# Reading a minibinder's interface with a bacterial death domain-containing protein

The binder covers a surface of helices and an adjoining loop on its target, a bacterial death domain-containing protein. This surface mixes hydrophobic side chains, charged groups and exposed backbone.

Target sequence: MCRKISLIVFCVLLLNGQENRIFWDGREWNKIRKNANYDNSIEHKIKSTYINGVLDGRLYGYLRTWSKNATLANEVFGESVDYLSVREIINNLNYFYEDPLNSYIPIPTAIIIANLYGQRVPIDIIEKYTQDSRDWVNTLVLELDTLDYSRLIEEKYLKNNKTD

Starting binder, 68 residues: DEIESMIRAIVKRIIRRLRDEPLDAIDSGALSASDRPSDEYWQRAYDDLYDAFLKNIDADAFRRFFRQ

In silico complex, binder last:
Amino acid sequence: MCRKISLIVFCVLLLNGQENRIFWDGREWNKIRKNANYDNSIEHKIKSTYINGVLDGRLYGYLRTWSKNATLANEVFGESVDYLSVREIINNLNYFYEDPLNSYIPIPTAIIIANLYGQRVPIDIIEKYTQDSRDWVNTLVLELDTLDYSRLIEEKYLKNNKTD
Amino acid sequence: DEIESMIRAIVKRIIRRLRDEPLDAIDSGALSASDRPSDEYWQRAYDDLYDAFLKNIDADAFRRFFRQ
């Protein structure tokens, strides 16, 4: 039975076919050391800057929503996900993204998962959340390939190409 | 209660940012690892900052600023 081989090839093809993505993920995270020319201080500065940008964006979005609808803001953003410091988040993300199965999980999602670990949420709950995140990413990839870029590109190429 | 949740979000973000400063000082050698602030220290800092915000915030002015 070649089921495991087919699943491995399918996963590799999906990963290599993701040209249109909204968020940085583990692939970008794992490149930062190389992009920092293996300088630990520059690597930390880049990672810290990105994480602070994500956290500032979340707080700002929360505050704008809160100013109009506090109940919705609290439902959507939740206050409990801000448990860890930036340095603690970086350490967790370094470990999290060592697992190739996590490579396509967006960094903003990985920050939430890191905070769940820091709050000592039961591992079964965290594992379910992580798997739900992988499933969501797979759905998003398919939607982007079908509705956003691939459909627009196909329509453009069909107009310009002969259809024999 | 709505105001309290908003204050908690702001204060948590501030405290999260401040917790990195001692760790950076330890890495540079400016602070000994044994002098790292305790969890109790950060809880007190959170409580003090929360109380200061609760006592001083003008929620209507805050809403007007963020509605822009």

However plausible they seem, the structures and binding effects here are computed predictions, not measurements.

The binder's first helix runs from target Trp66 past the loop to target Arg87, while its third helix rests near target Leu63 and Ser67. Each variant is compared with the parent, the best design so far, and only an improvement is carried forward. Mutations and residues belong to the binder unless marked as the target's.

## Along the first helix

Q: Is it true that S5D+R19P would leave binding unaffected?

A: Yes, predicted binding is essentially unaffected. Asp5 keeps serine's hydrogen bond to target Asn74, though not the one to target Tyr62. Position 19 has no lasting contact before or after.

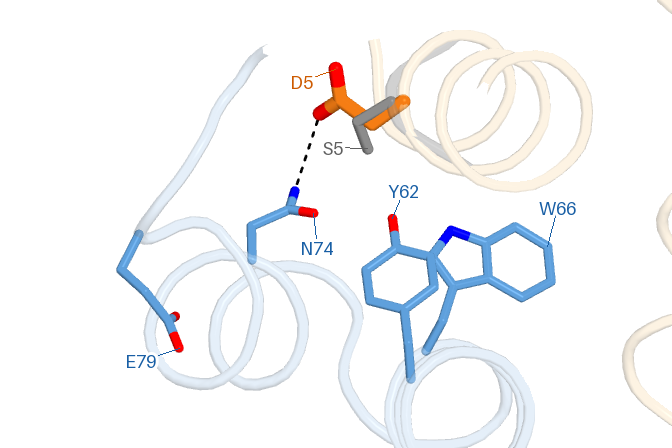
S5D near target Tyr62 and Asn74, with the old side chain gray, the new one orange and target residues blue. Each close-up shows one of several predicted models, with close polar atoms joined by dashes; only those that persist from model to model count as bonds in the text.

Q: Would swapping the parent for R13L+R16G+E2I+R8E improve binding?

A: No, it is a large predicted setback, with no reliable placement of the binder. In the parent, Arg8, Arg13 and Arg16 form salt bridges with target Glu79, Asp56 and Asp82, respectively. Removing these charge partners together is a likely cause.

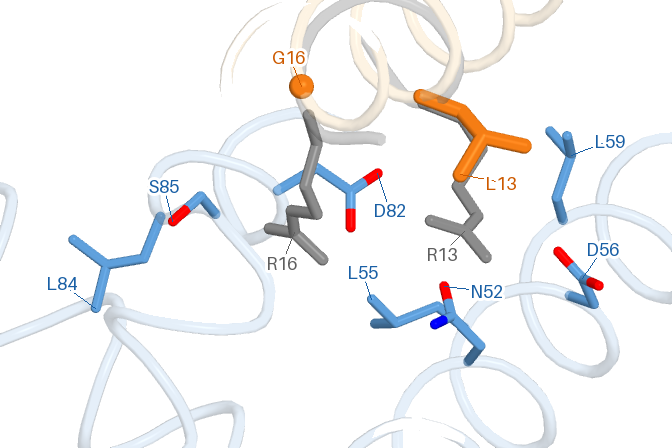
R16G and R13L, overlaid on the parent's pose, near target Asp56 and Asp82.

Q: Rank I3V against the parent: which binds more strongly?

A: The variant is predicted to be stronger and becomes the parent. Either side chain only grazes target Trp66, so local contacts do not explain the gain. Farther along, Arg19 now reaches target Tyr83.

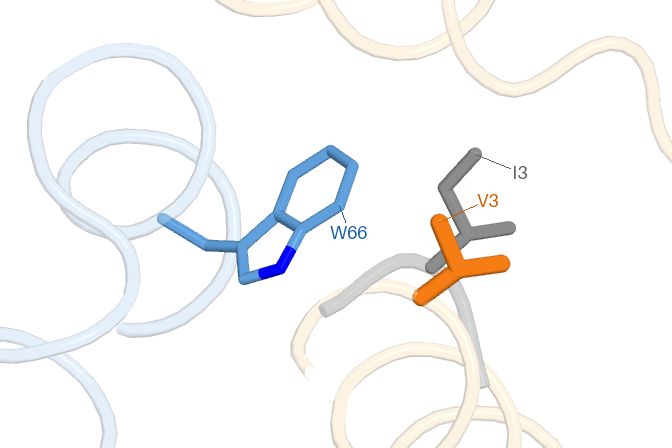
I3V beside target Trp66.

## The target's loop and the helix after it

Q: True or false: relative to the parent, D20N would favor binding.

A: False; it is predicted to disfavor binding. Asp20 hydrogen-bonds to target Ser85 and the backbone of target Val86 and Arg87, whereas Asn20 keeps only the last. A negative charge probably suits the exposed amides at the start of this target helix.

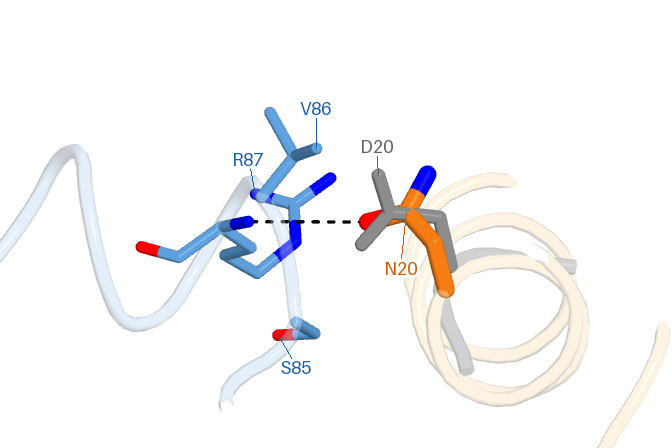
D20N near target Ser85, Val86 and Arg87.

Q: Briefly, what does E2S+R13A+R16Y+R19W do to binding?

A: It greatly impairs predicted binding, leaving the binder's position uncertain. The salt bridges from Arg13 to target Asp56 and from Arg19 to target Glu88 can no longer form, and bulky rings may crowd the loop.

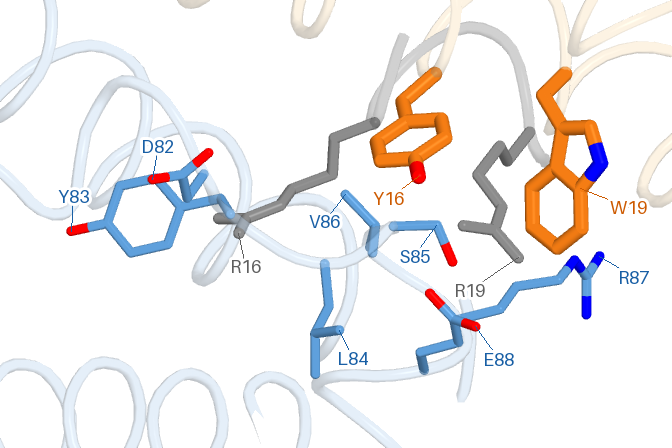
R16Y and R19W near target Tyr83, Leu84 and Glu88.

Q: Is binding better after R16Q+D27Y, or not?

A: Better, the prediction says, and both mutations are kept. Gln16 packs less than arginine but still hydrogen-bonds to the backbone of target Leu84. Tyr27 trades a salt bridge with target Arg87 for packing against it and a hydrogen bond to target Asn40.

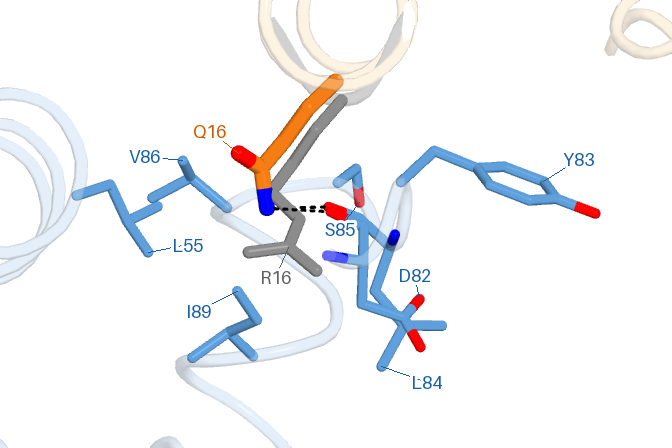
R16Q near target Asp82, Leu84 and Ser85.

Q: Is it true that Q16R would leave binding unaffected?

A: No, predicted binding drops, although arginine keeps the backbone bond and adds packing against target Leu84 and Ser85. This lone reversal shows that glutamine is preferred here, for reasons the contacts do not reveal.

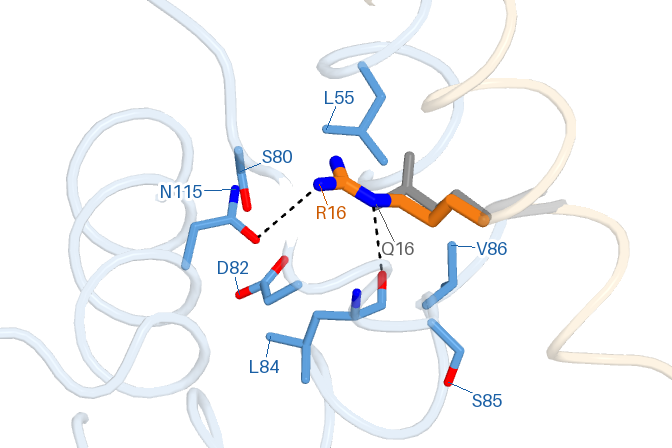
Q16R near target Leu84 and Ser85.

## Around the target's Leu63 and Trp66

Q: Would replacing the parent with L23F+F66L improve binding?

A: No, it is predicted to be a lateral change. Phe23 adds contact with target Ser85, while the packing at binder position 66 shifts from target Tyr60 toward target Trp66, retaining target Leu63. Asp24 loses its salt bridge to target Arg87, so gains and losses may cancel.

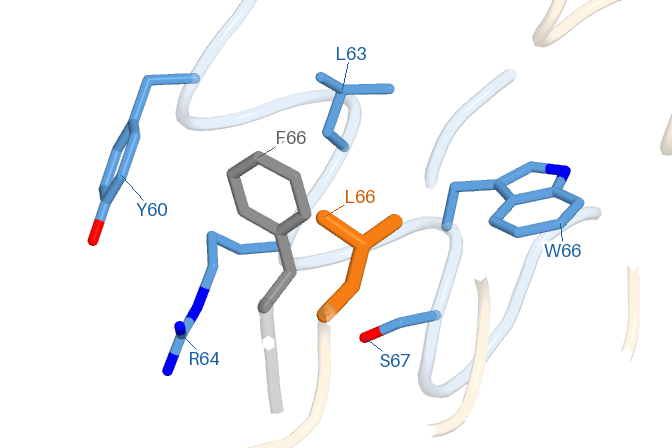
F66L near target Tyr60, Leu63 and Trp66.

Q: Which binds more strongly, S5Q+R63I or the parent?

A: The parent, by a wide predicted margin. Gln5 still bonds to target Asn74, but Ile63 loses arginine's hydrogen bond to the backbone of target Trp66 and its contact with target Ser67. That suggests position 63 without isolating it.

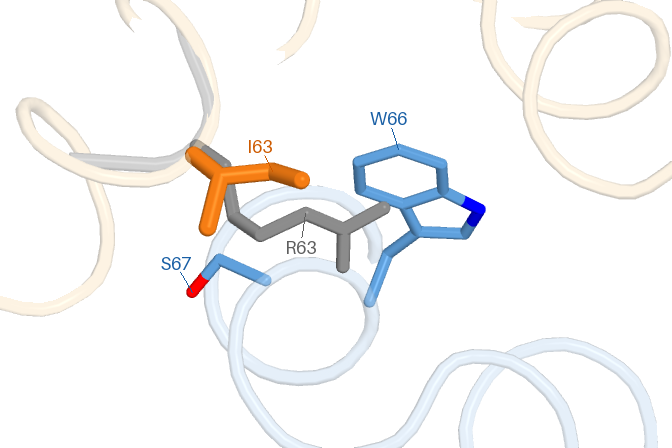
R63I near target Trp66 and Ser67.

Q: True or false: I10H+R63V would favor binding.

A: False; modelled binding is far worse, and no trustworthy complex emerges. Ile10 rests against target Leu63, where polar histidine may fit poorly, and valine lacks the reach of Arg63.

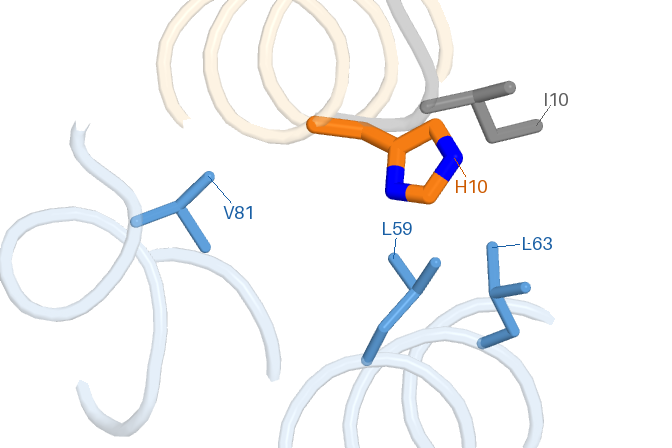
I10H, overlaid on the parent's pose, near target Leu59 and Leu63.

Q: Briefly, how does A9Q+F62V affect binding?

A: It improves predicted binding, giving a new parent. Gln9 keeps alanine's contact with target Tyr62 and adds hydrogen bonds to target Arg58 and the backbone of target Gly78. Val62 meets target Trp66, whereas Phe62 has no consistent partner. Either mutation could be responsible.

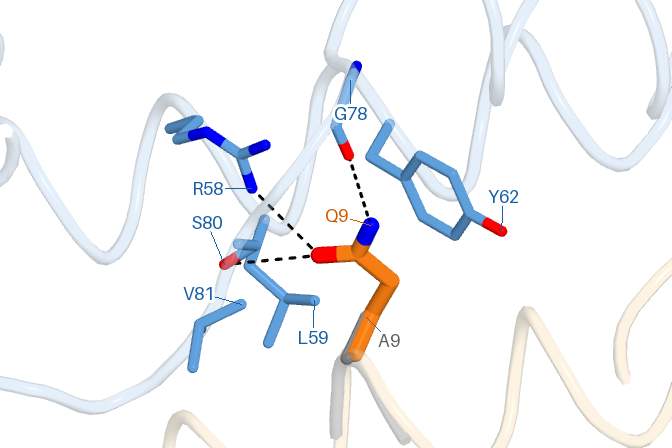
A9Q near target Arg58, Tyr62 and Gly78.

Q: Is binding better after E2P+S5D+L18R+A52D, or not?

A: Predicted binding is far better, and all four carry forward. The contacts explain little: Pro2 and Asp5 preserve hydrogen bonds to target Trp66 and Asn74, while positions 18 and 52 stay off the interface. Gln16 does gain a bond to the backbone of target Val81. Proline and aspartate often suit the beginning of a helix, so the binder's own fold may benefit.

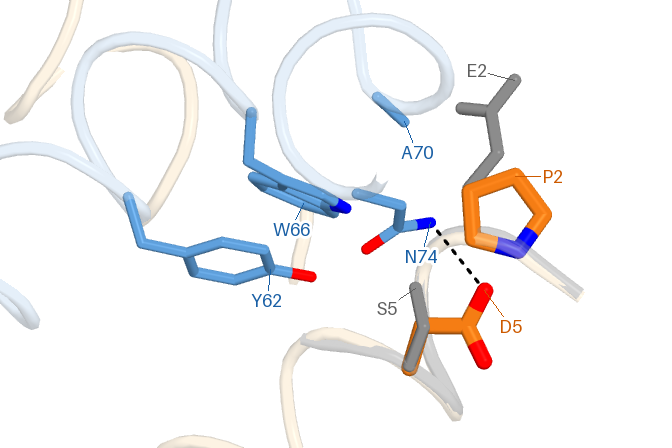
S5D and E2P near target Trp66, Ala70 and Asn74.

## The middle of the interface and its flanks

Q: Is it true that R19Y would leave binding unchanged?

A: No, binding is expected to drop. Tyr19 still touches target Ser85 but loses arginine's salt bridge to target Glu88 and hydrogen bond to the backbone of target Tyr83. Now that it engages the loop, Arg19 appears to matter.

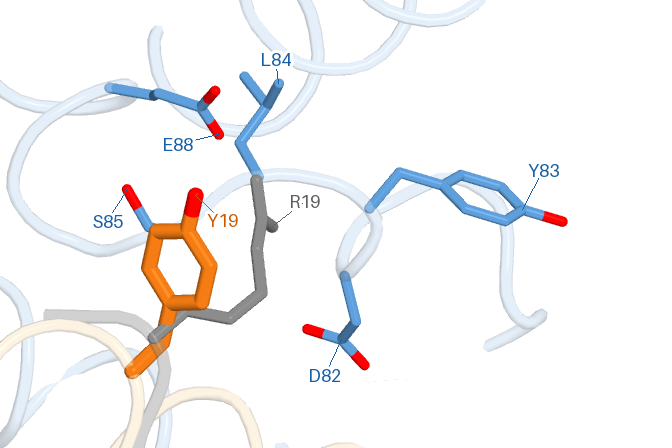
R19Y near target Tyr83, Ser85 and Glu88.

Q: Would exchanging the parent for R13Q+L23N+F66Y+R67T improve binding?

A: No, it is a major computed setback. Gln13 reduces the salt bridge with target Asp56 to a hydrogen bond and lets go of target Asn52. Asn23 leaves target Arg87, Tyr66 leaves target Arg64, and Thr67 loses a bond to the backbone of target Ser67. The cost may be shared.

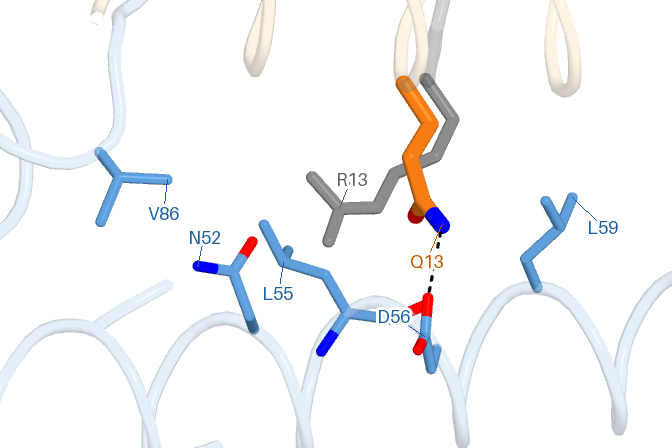
R13Q near target Asn52 and Asp56.

Q: Rank Q16R+Y27D against the parent: which is stronger?

A: The parent is predicted to bind far more strongly, even though Arg16 and Asp27 restore salt bridges to target Asp82 and Arg87. The contacts do not explain this. The loss exceeds that of Q16R alone, hinting that Tyr27 helps too, though the parents differ.

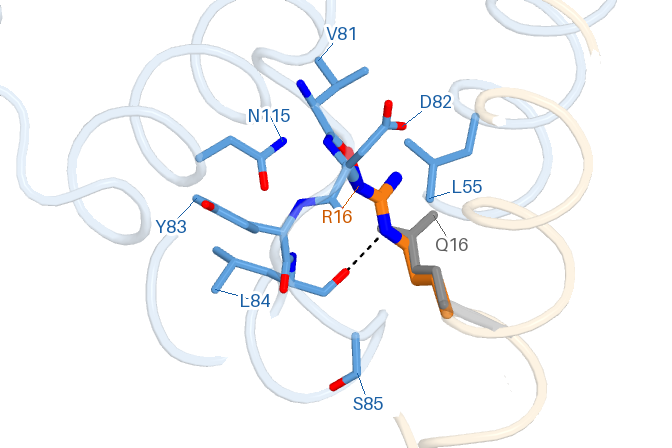
Q16R near target Val81, Asp82 and Leu84.

Q: True or false: R13E+D20E would favor binding.

A: False; it strongly disfavors predicted binding. Glu13 puts a negative charge beside target Asp56, probably turning attraction into repulsion. Glu20 retains aspartate's bonds to the target backbone and adds a salt bridge to target Arg87, making position 13 the likelier cause.

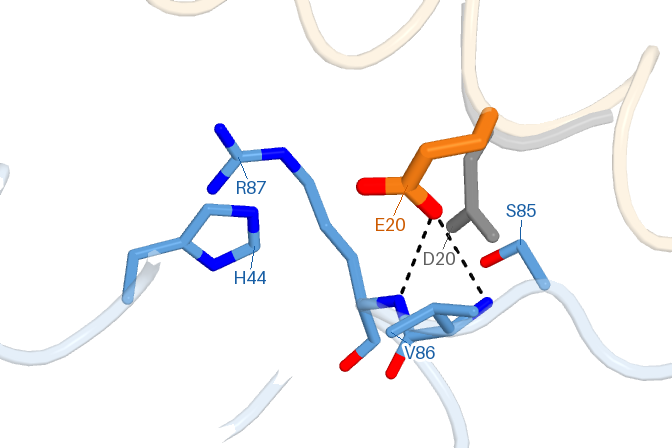
D20E near target Val86 and Arg87.

Q: In brief, what does M6I+I10T+R36M+R67K do to binding?

A: It severely impairs predicted binding, with no dependable bound arrangement. In the parent, Met6 and Ile10 cover target Leu63, and Arg36 pairs with target Glu88. Disturbed hydrophobic packing and the missing charge could both contribute.

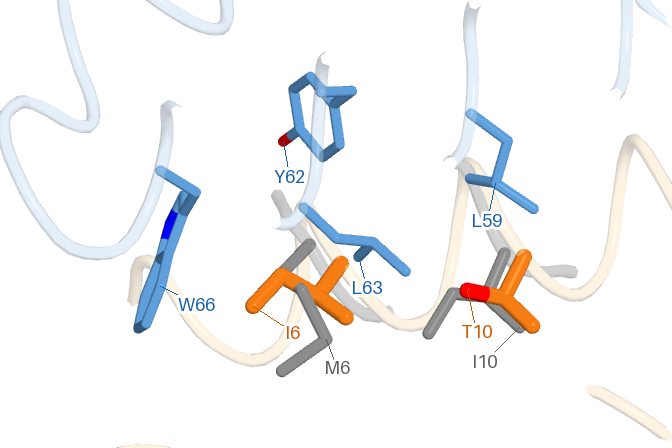
M6I and I10T near target Leu63 and Trp66.

Q: Is binding better after Q16S+D20L, or not?

A: No, it is predicted to be far worse. Both positions lose their hydrogen bonds to the target backbone: serine is probably too short, and leucine's side chain cannot make them. Arg19 also loses its salt bridge to target Glu88.

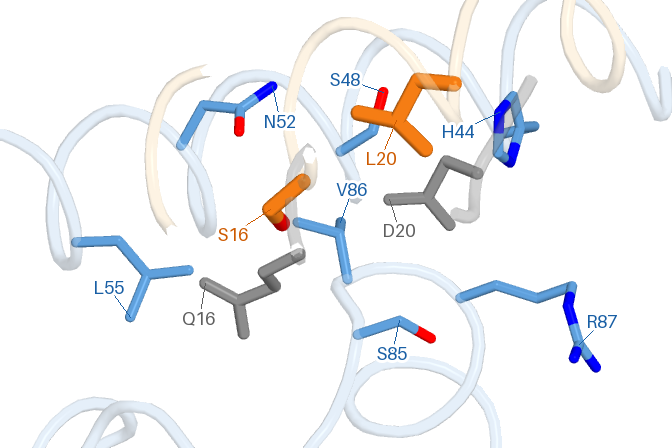
D20L and Q16S near target Ser85, Val86 and Arg87.

Q: Is it true that I10H+Q16V+L23Y+A59L would leave binding unaffected?

A: No, predicted binding falls sharply, and the binder cannot be placed with confidence. Histidine again replaces the isoleucine beside target Leu63, and valine cannot reproduce the hydrogen bonds of Gln16. The larger side chains at 23 and 59 may also contribute.

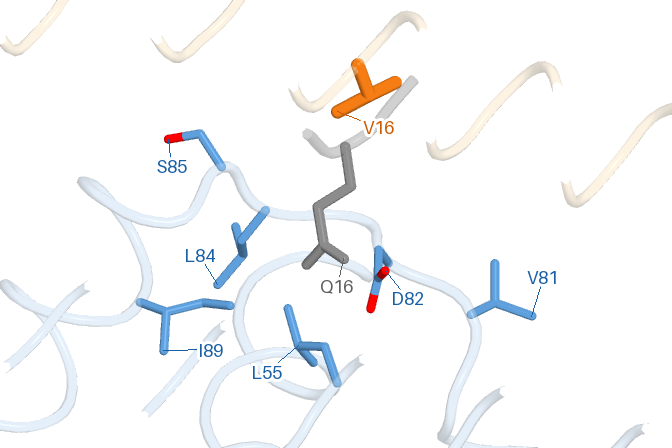
Q16V near target Val81, Asp82 and Leu84.

## The whole interface

The best design is the E2P+S5D+L18R+A52D variant, which inherits I3V, R16Q+D27Y and A9Q+F62V. It is predicted to bind far better than the start.

Final sequence: DPVEDMIRQIVKRIIQRRRDEPLDAIYSGALSASDRPSDEYWQRAYDDLYDDFLKNIDADAVRRFFRQ

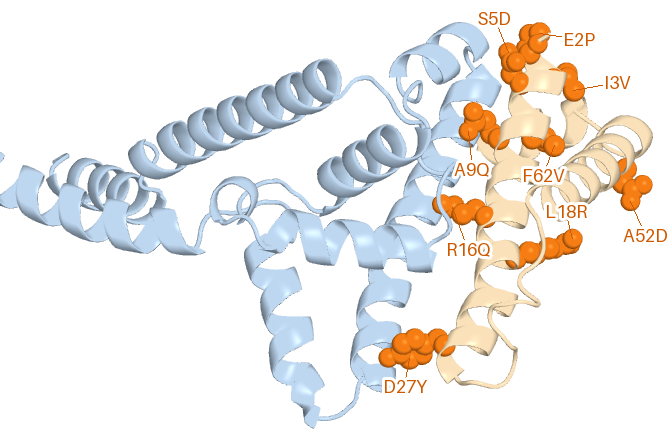
The final complex, with the target pale blue, the binder pale orange and side chains that differ from the start as orange spheres.

The predictions favor a first helix that hydrogen-bonds to the target's exposed backbone. Single mutations give the clearest evidence, supporting glutamine over arginine at 16, aspartate over asparagine at 20, and arginine over tyrosine at 19, opposite target Glu88. They also prefer valine to isoleucine at 3.

Combined mutations suggest the rest: positive Arg13 facing target Asp56, hydrophobic Met6 and Ile10 over target Leu63, and aromatic Tyr27 against target Arg87. On the third helix, the favored design sets Val62 and the long Arg63 against target Trp66, with hydrophobic Phe66 nearby.

The predictions argue against removing or reversing the charge at 13, placing polar residues at 10, or giving up the hydrogen bonds at 16 and 20. They also caution against judging by salt bridges alone, since a variant can gain them and still have weaker predicted binding.